# Mutating a minibinder against a Burkholderiaceae receiver domain protein

The target is a cyclic-phosphate processing receiver domain-containing protein from Burkholderiaceae.

Target sequence: MSWEGGAFDSHLAVRGPGDVATAFNPVRLLMGDTVFWLFIDDLRDSPGVEWVVARSSYEAISLLKERGCPARISFDHDLGGDDTAMVVAKWLIDTDLDCSGRFIPDKFDFSVHSANPVGAANIQGLLDAYLSYKAKKRSASQG

Starting binder sequence: PETAEEILESAYDDFLRAMFEFFGDIGIDDSEELYEAFLIRFDILERIRREVEEEVAELEEEEQ

Every binding outcome here is computed from the interface of a predicted structure, and none is measured.

1. Q: The starting binder is the first working design, and its Ile7, in helix 1, rests against the target's Ala140. What does the mutation I7Q do?

A: Predicted binding is about the same, so the working design is unchanged. Gln7 still rests on Ala140, although the binder's Ser10 loses its hydrogen bond to target Lys136. This contact does not seem to require a hydrophobic side chain.

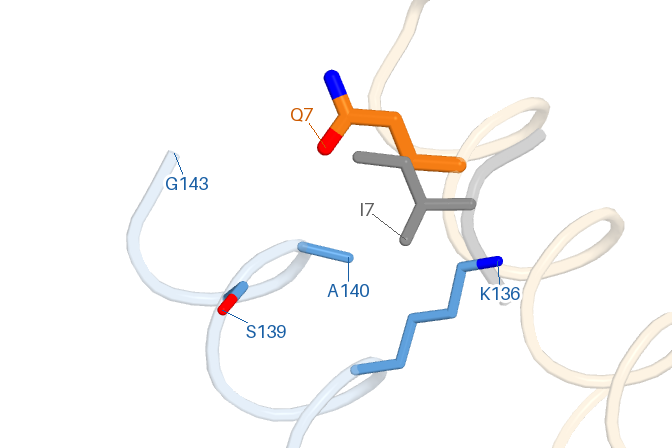
I7Q is shown near target Lys136, Ser139 and Ala140, with the old side chain in gray, the new one in orange and target residues in blue. Throughout, dashed lines are the polar contacts of just the one model drawn; the text follows the consensus of the predictions, so the two can differ.

2. Q: Binder Phe22, in helix 1, packs against target Ala121 and Asn122, while binder Glu33, in helix 3, sits near the like charge of target Asp78. How does F22M/E33Y fare?

A: This mutant is predicted to bind more weakly and is dropped. Tyr33 meets target His77 and Val118 and hydrogen-bonds to Asn116, but Met22 finds no lasting contact. The binder shifts, bringing its Phe23 onto target Pro117, Val118 and Ala121, while its Ile7 and Leu8 lose their packing around target Ala140. The new contacts apparently fail to repay the losses, though neither mutation can be blamed alone.

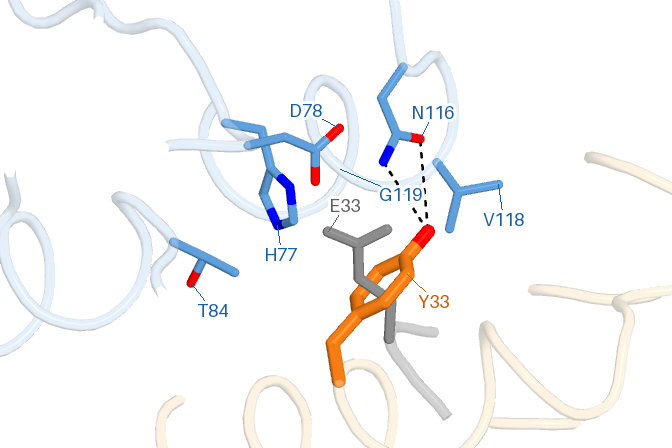
E33Y is shown with target His77, Asp78, Asn116 and Val118.

3. Q: Ile44, in the binder's helix 3, lies against target Lys90, Ile93 and Leu126. What follows from I44E?

A: Much weaker binding is predicted, and Ile44 stays. The mutant cannot be placed reliably on the target. A likely reason is that a carboxylate must give up its water to sit against isoleucine and leucine, a cost the nearby lysine may not offset.

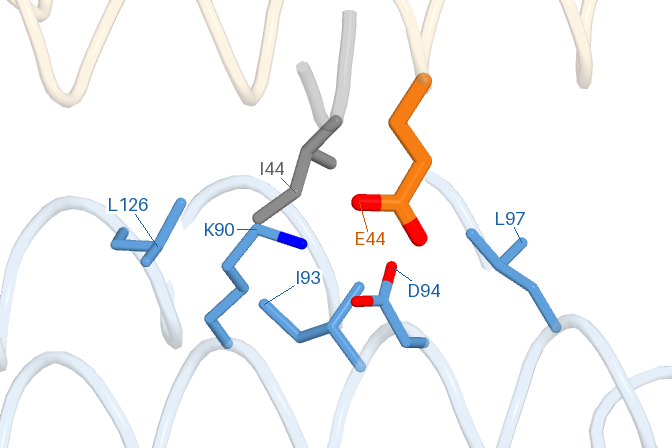
I44E is overlaid on the working design's pose beside target Lys90, Ile93, Asp94 and Leu126.

4. Q: The binder's Ala11, in helix 1, touches target Tyr133 and Lys136. What happens with A11Y?

A: The mutant is predicted to bind far more weakly and is set aside. No dependable bound arrangement emerges. Alanine's methyl group probably lets the helices approach closely, leaving no room for an aromatic ring.

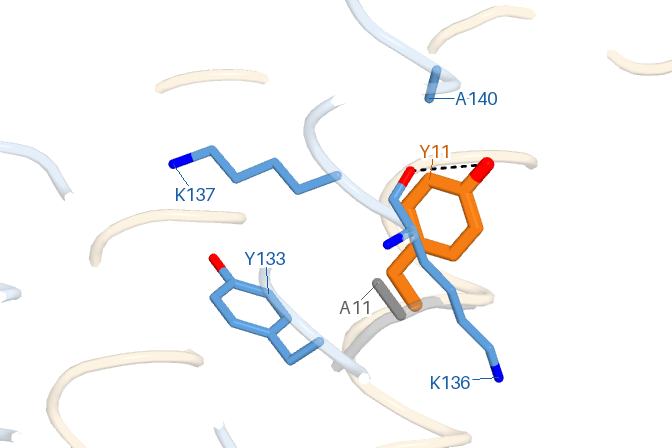
A11Y is shown with target Tyr133, Lys136, Lys137 and Ala140.

5. Q: Binder Glu2, in a loop, has no regular partner on the target, while Glu55, in helix 3, forms a salt bridge with target Lys137. What is the effect of E2D/E55K?

A: Predicted binding falls sharply, and neither mutation is kept. The bound position is too uncertain to yield contacts. E55K is the likelier cause, since it would set a positive charge against Lys137, but it is not tested alone.

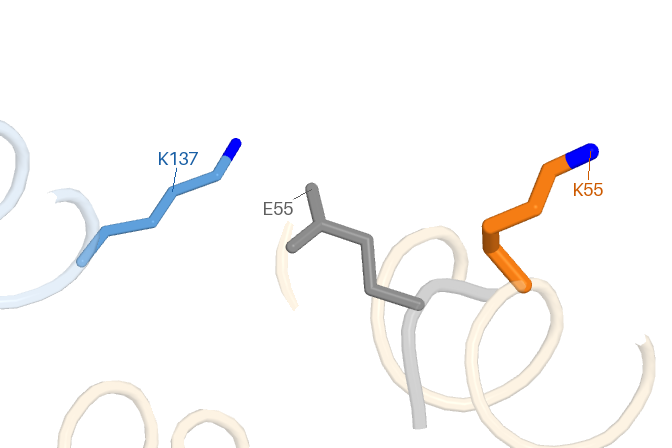
E55K is overlaid on the working design's pose next to target Lys137.

6. Q: On binder helix 3, Ile40 contacts target Met86 and Lys90, and Ile48 contacts target Leu97, Tyr130 and Tyr133. How does I40Q/I48H compare?

A: It is expected to bind much more weakly, so both isoleucines remain. No convincing complex is modelled. Each mutation puts a more polar group on a largely nonpolar patch, which plausibly explains the loss, although their shares cannot be separated.

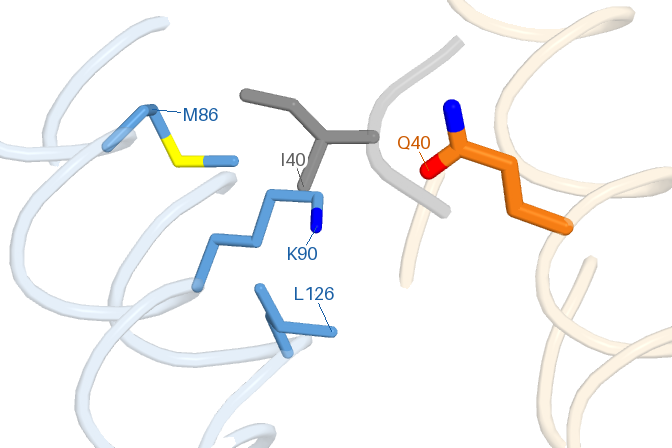
I40Q is overlaid on the working design's pose with target Met86, Lys90 and Leu126.

7. Q: Binder Ile44 packs against target Lys90, Ile93 and Leu126, with the target's Asp94 nearby. What does I44K do?

A: The prediction is for far weaker binding, and the working design stands. The mutant has no trustworthy placement. Since both signs of charge fare badly, the trouble is probably the burial of a charge and the loss of isoleucine's packing.

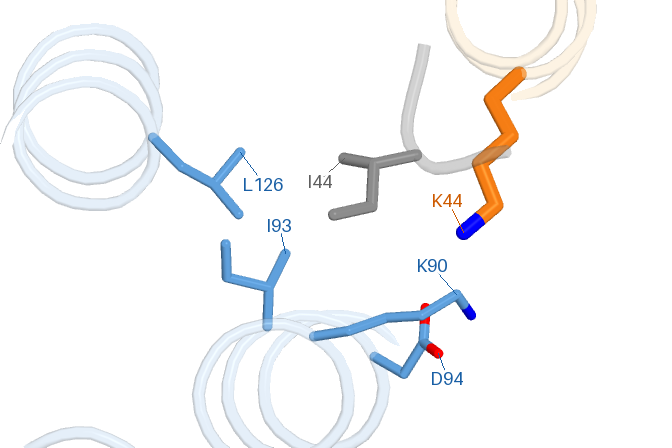
I44K is overlaid on the working design's pose among target Lys90, Ile93, Asp94 and Leu126.

8. Q: What if the same binder isoleucine, against target Lys90, Ile93 and Leu126, undergoes I44R?

A: This mutant is also predicted to bind far more weakly and is discarded. Again its position is unresolved. Glutamate, lysine and arginine together suggest that the site needs a nonpolar side chain, although no other uncharged residue is tried.

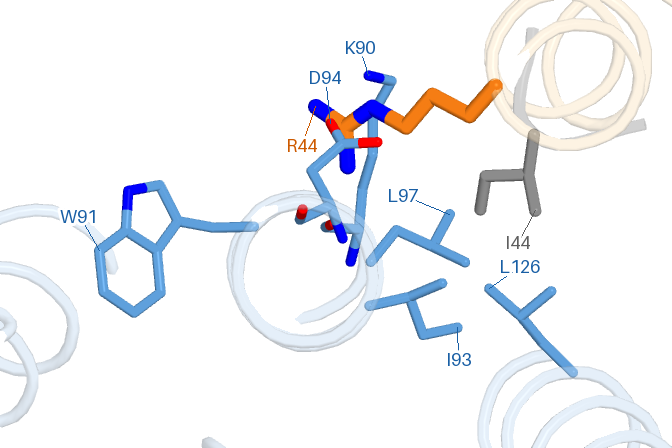
I44R is overlaid on the working design's pose near target Lys90, Ile93, Asp94, Leu97 and Leu126.

9. Q: In binder helix 3, Leu34 only grazes target Val118, and Phe42 makes no consistent contact with the target. What comes of L34M/F42M?

A: The mutant is predicted to bind more tightly and becomes the working design. Met34 brushes target Val118 and Asn122, while Met42 still has no steady partner. These small differences do not explain the gain. Flexible methionines may help the helix settle, but neither can take the credit alone.

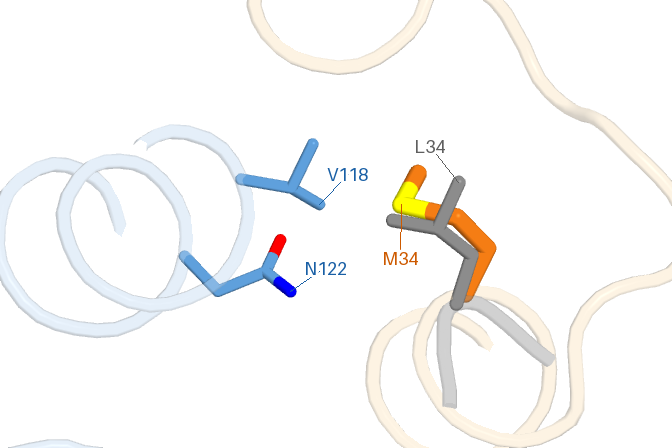
L34M is shown with target Val118 and Asn122.

10. Q: The ring of binder Phe22 lies on target Ala121 and Asn122. How does F22Y fare?

A: Modelled binding hardly changes, and Phe22 is retained. Tyr22 keeps the packing and adds a hydrogen bond to Asn122, which the binder's Ala37 now also touches. The new bond may simply replace one made with water.

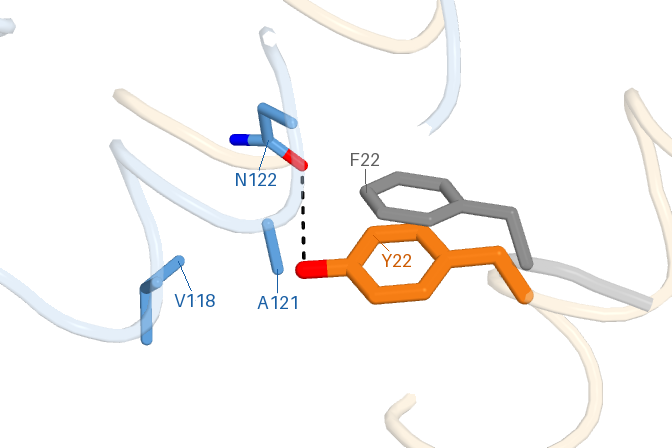
F22Y is shown beside target Val118, Ala121 and Asn122.

11. Q: In the working design, Glu33 leans on target His77, and Ile48 on target Leu97, Tyr130 and Tyr133. What does E33H/I48L do?

A: The mutant is predicted to bind about as tightly and is not adopted. His33 touches target His77 and Thr84. Leu48 keeps Leu97 and Tyr133 but loses Tyr130, and binder Phe15 slips off Tyr133. Both mutations seem tolerated, though opposing effects could be cancelling.

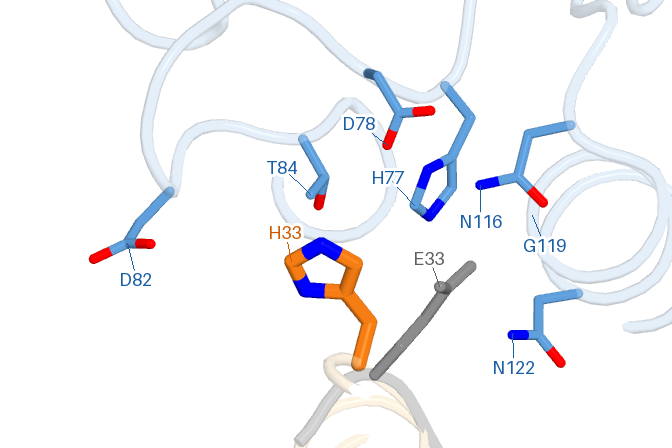
E33H is shown with target His77, Asp78, Thr84 and Asn116.

12. Q: Glu51, in binder helix 3, hydrogen-bonds to target Tyr133 and forms a salt bridge with target Lys137. What is the result of E51I?

A: Tighter binding is predicted, and E51I joins L34M/F42M in the working design. Ile51 gives up both polar contacts and packs against target Leu97. It probably extends the nonpolar patch around binder Ile48, while the lost bonds may have been worth little in competition with water.

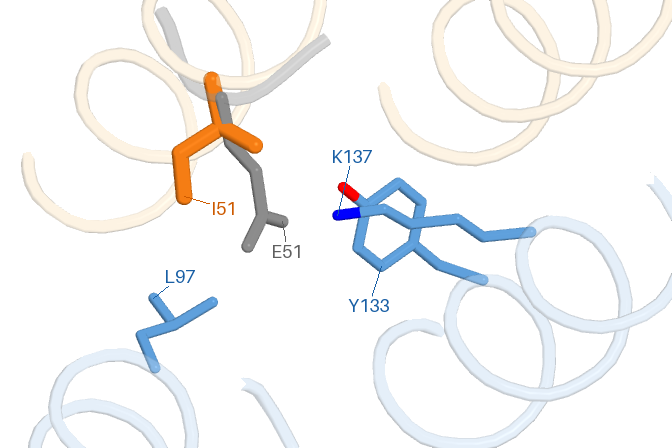
E51I is shown with target Leu97, Tyr133 and Lys137.

13. Q: The binder's loop residue Glu2 has no stable contact with the target. What does E2M change?

A: Predicted binding stays level, and Glu2 is kept. Met2 likewise finds no partner, though binder Ile7 gains a contact with target Ser139. This position is probably too remote to matter much.

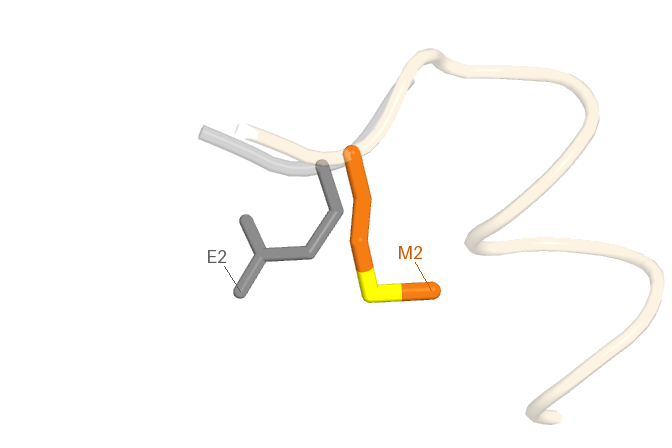
E2M is shown with no target residue close enough to draw.

14. Q: In binder helix 1, Met19 touches target Leu126, while Phe23 has no persistent target contact. How does M19F/F23N compare?

A: The pair is predicted to make the design bind more weakly and is not carried forward. Neither new residue engages the target steadily. Binder Glu33 and Arg41 also lose hydrogen bonds to the backbone of target Gly119 and Asn122, respectively. This mutant alone cannot show which change matters.

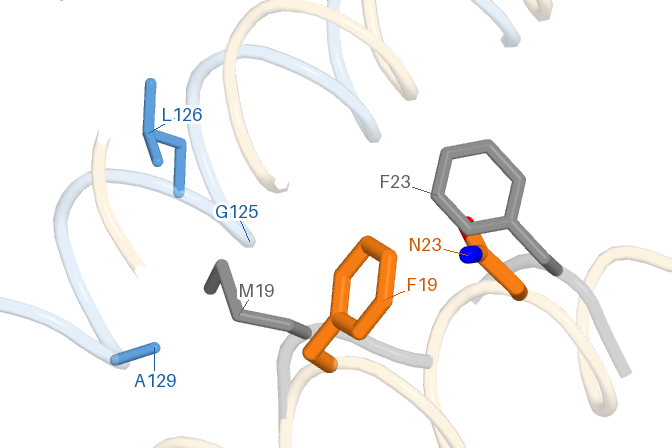
M19F/F23N is shown near target Gly125, Leu126 and Ala129.

15. Q: Binder Leu8, in helix 1, packs against target Lys137 and Ala140, and binder Ala37, in helix 3, against target Asn122. What happens with L8N/A37P?

A: The mutant is modelled as binding much more weakly and is rejected. Asn8 scarcely reaches Lys137, while Pro37 contacts target Met86 and Asn122. Binder Glu33 loses its hold on target His77 and Gly119. Proline, which lacks a backbone NH, may distort helix 3, and asparagine may be a poor substitute for leucine's packing. Either or both could be responsible.

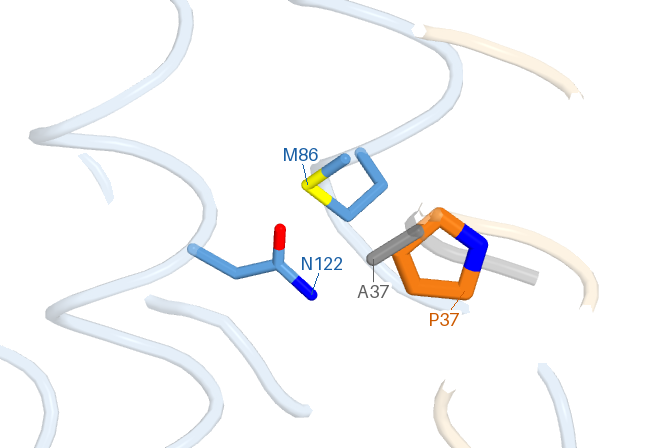
A37P is shown with target Met86 and Asn122.

16. Q: Binder Met19 rests on target Leu126. What does M19F do by itself?

A: Expected binding is essentially unchanged, and Met19 stays. Phe19 loses the Leu126 contact, and the same backbone hydrogen bonds vanish as in mutant 14, so those losses seem affordable. The earlier decline therefore points to F23N, alone or in combination, perhaps because Phe23 supports the binder's own fold.

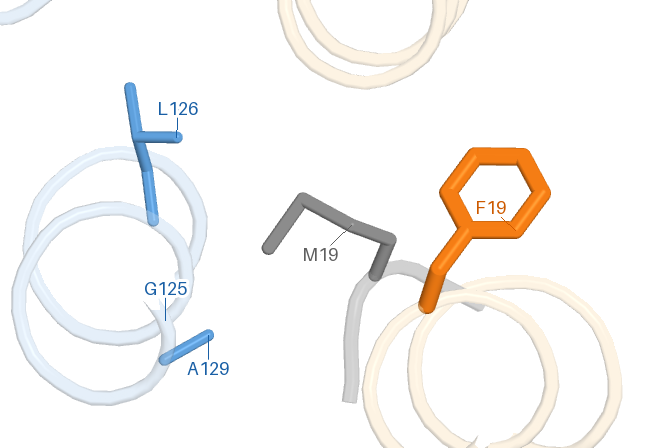
M19F is shown beside target Gly125, Leu126 and Ala129.

17. Q: Ile28, in binder helix 2, makes no sustained contact with the target. What is the effect of I28L?

A: The mutant is predicted to bind much as before, and the working design is unchanged. Leu28 also stays clear of the target, so this conservative swap probably leaves the interface undisturbed.

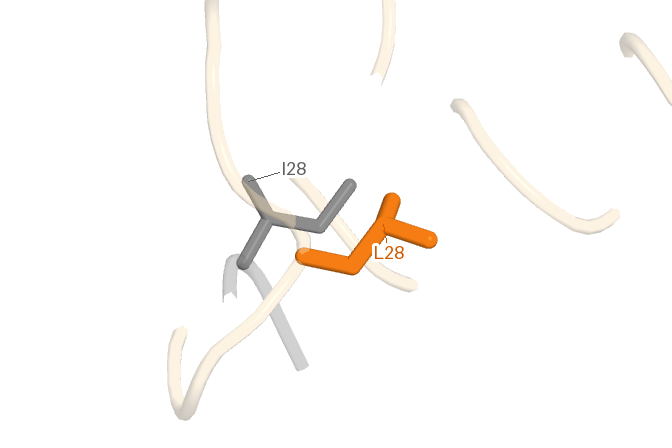
I28L is shown with no target residue within drawing range.

The best design overall is the working design from mutant 12. It carries L34M/F42M/E51I, has a confidently modelled interface and is predicted to bind more tightly than the starting binder.

Final binder sequence: PETAEEILESAYDDFLRAMFEFFGDIGIDDSEEMYEAFLIRMDILERIRRIVEEEVAELEEEEQ

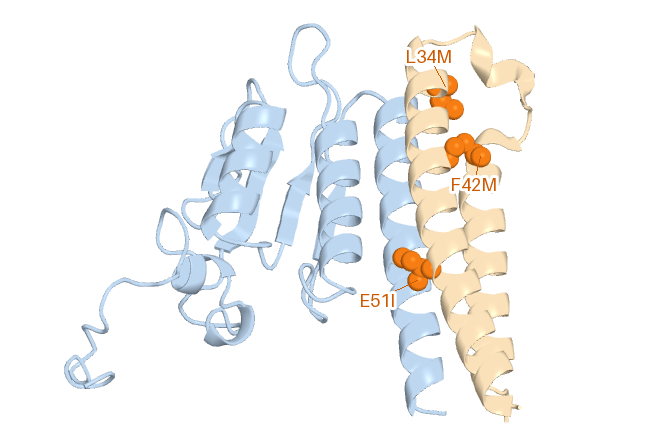
The whole final complex is shown with the target in pale blue, the binder in pale orange and the side chains changed by L34M/F42M/E51I as orange spheres.

The predictions favor a binder that lays two largely nonpolar helical faces against the target. On helix 3, this means aliphatic side chains at positions 40, 44, 48 and 51, covering target Met86, Ile93, Leu97, Leu126, Tyr130 and Tyr133. Methionines at binder positions 34 and 42 are favored as a pair, for unclear reasons. On helix 1, the favored pattern is a small residue at 11 and, less certainly, leucine at 8 and aromatic rings at 22 and 23. Binder Phe15 also packs into the interface but is never varied.

Around this core, the binder's Asp14, Asp43 and Glu55 pair with target Lys136, Lys90 and Lys137, respectively, and its Arg47 pairs with target Asp94 and Asp98. Binder positions 2, 7, 19 and 28 tolerate the single mutations tried. The predictions argue most clearly against a charge at 44 or a bulky ring at 11. Double mutants add cautions against polar residues at 8, 23, 40 and 48, a positive charge at 55 and proline within helix 3.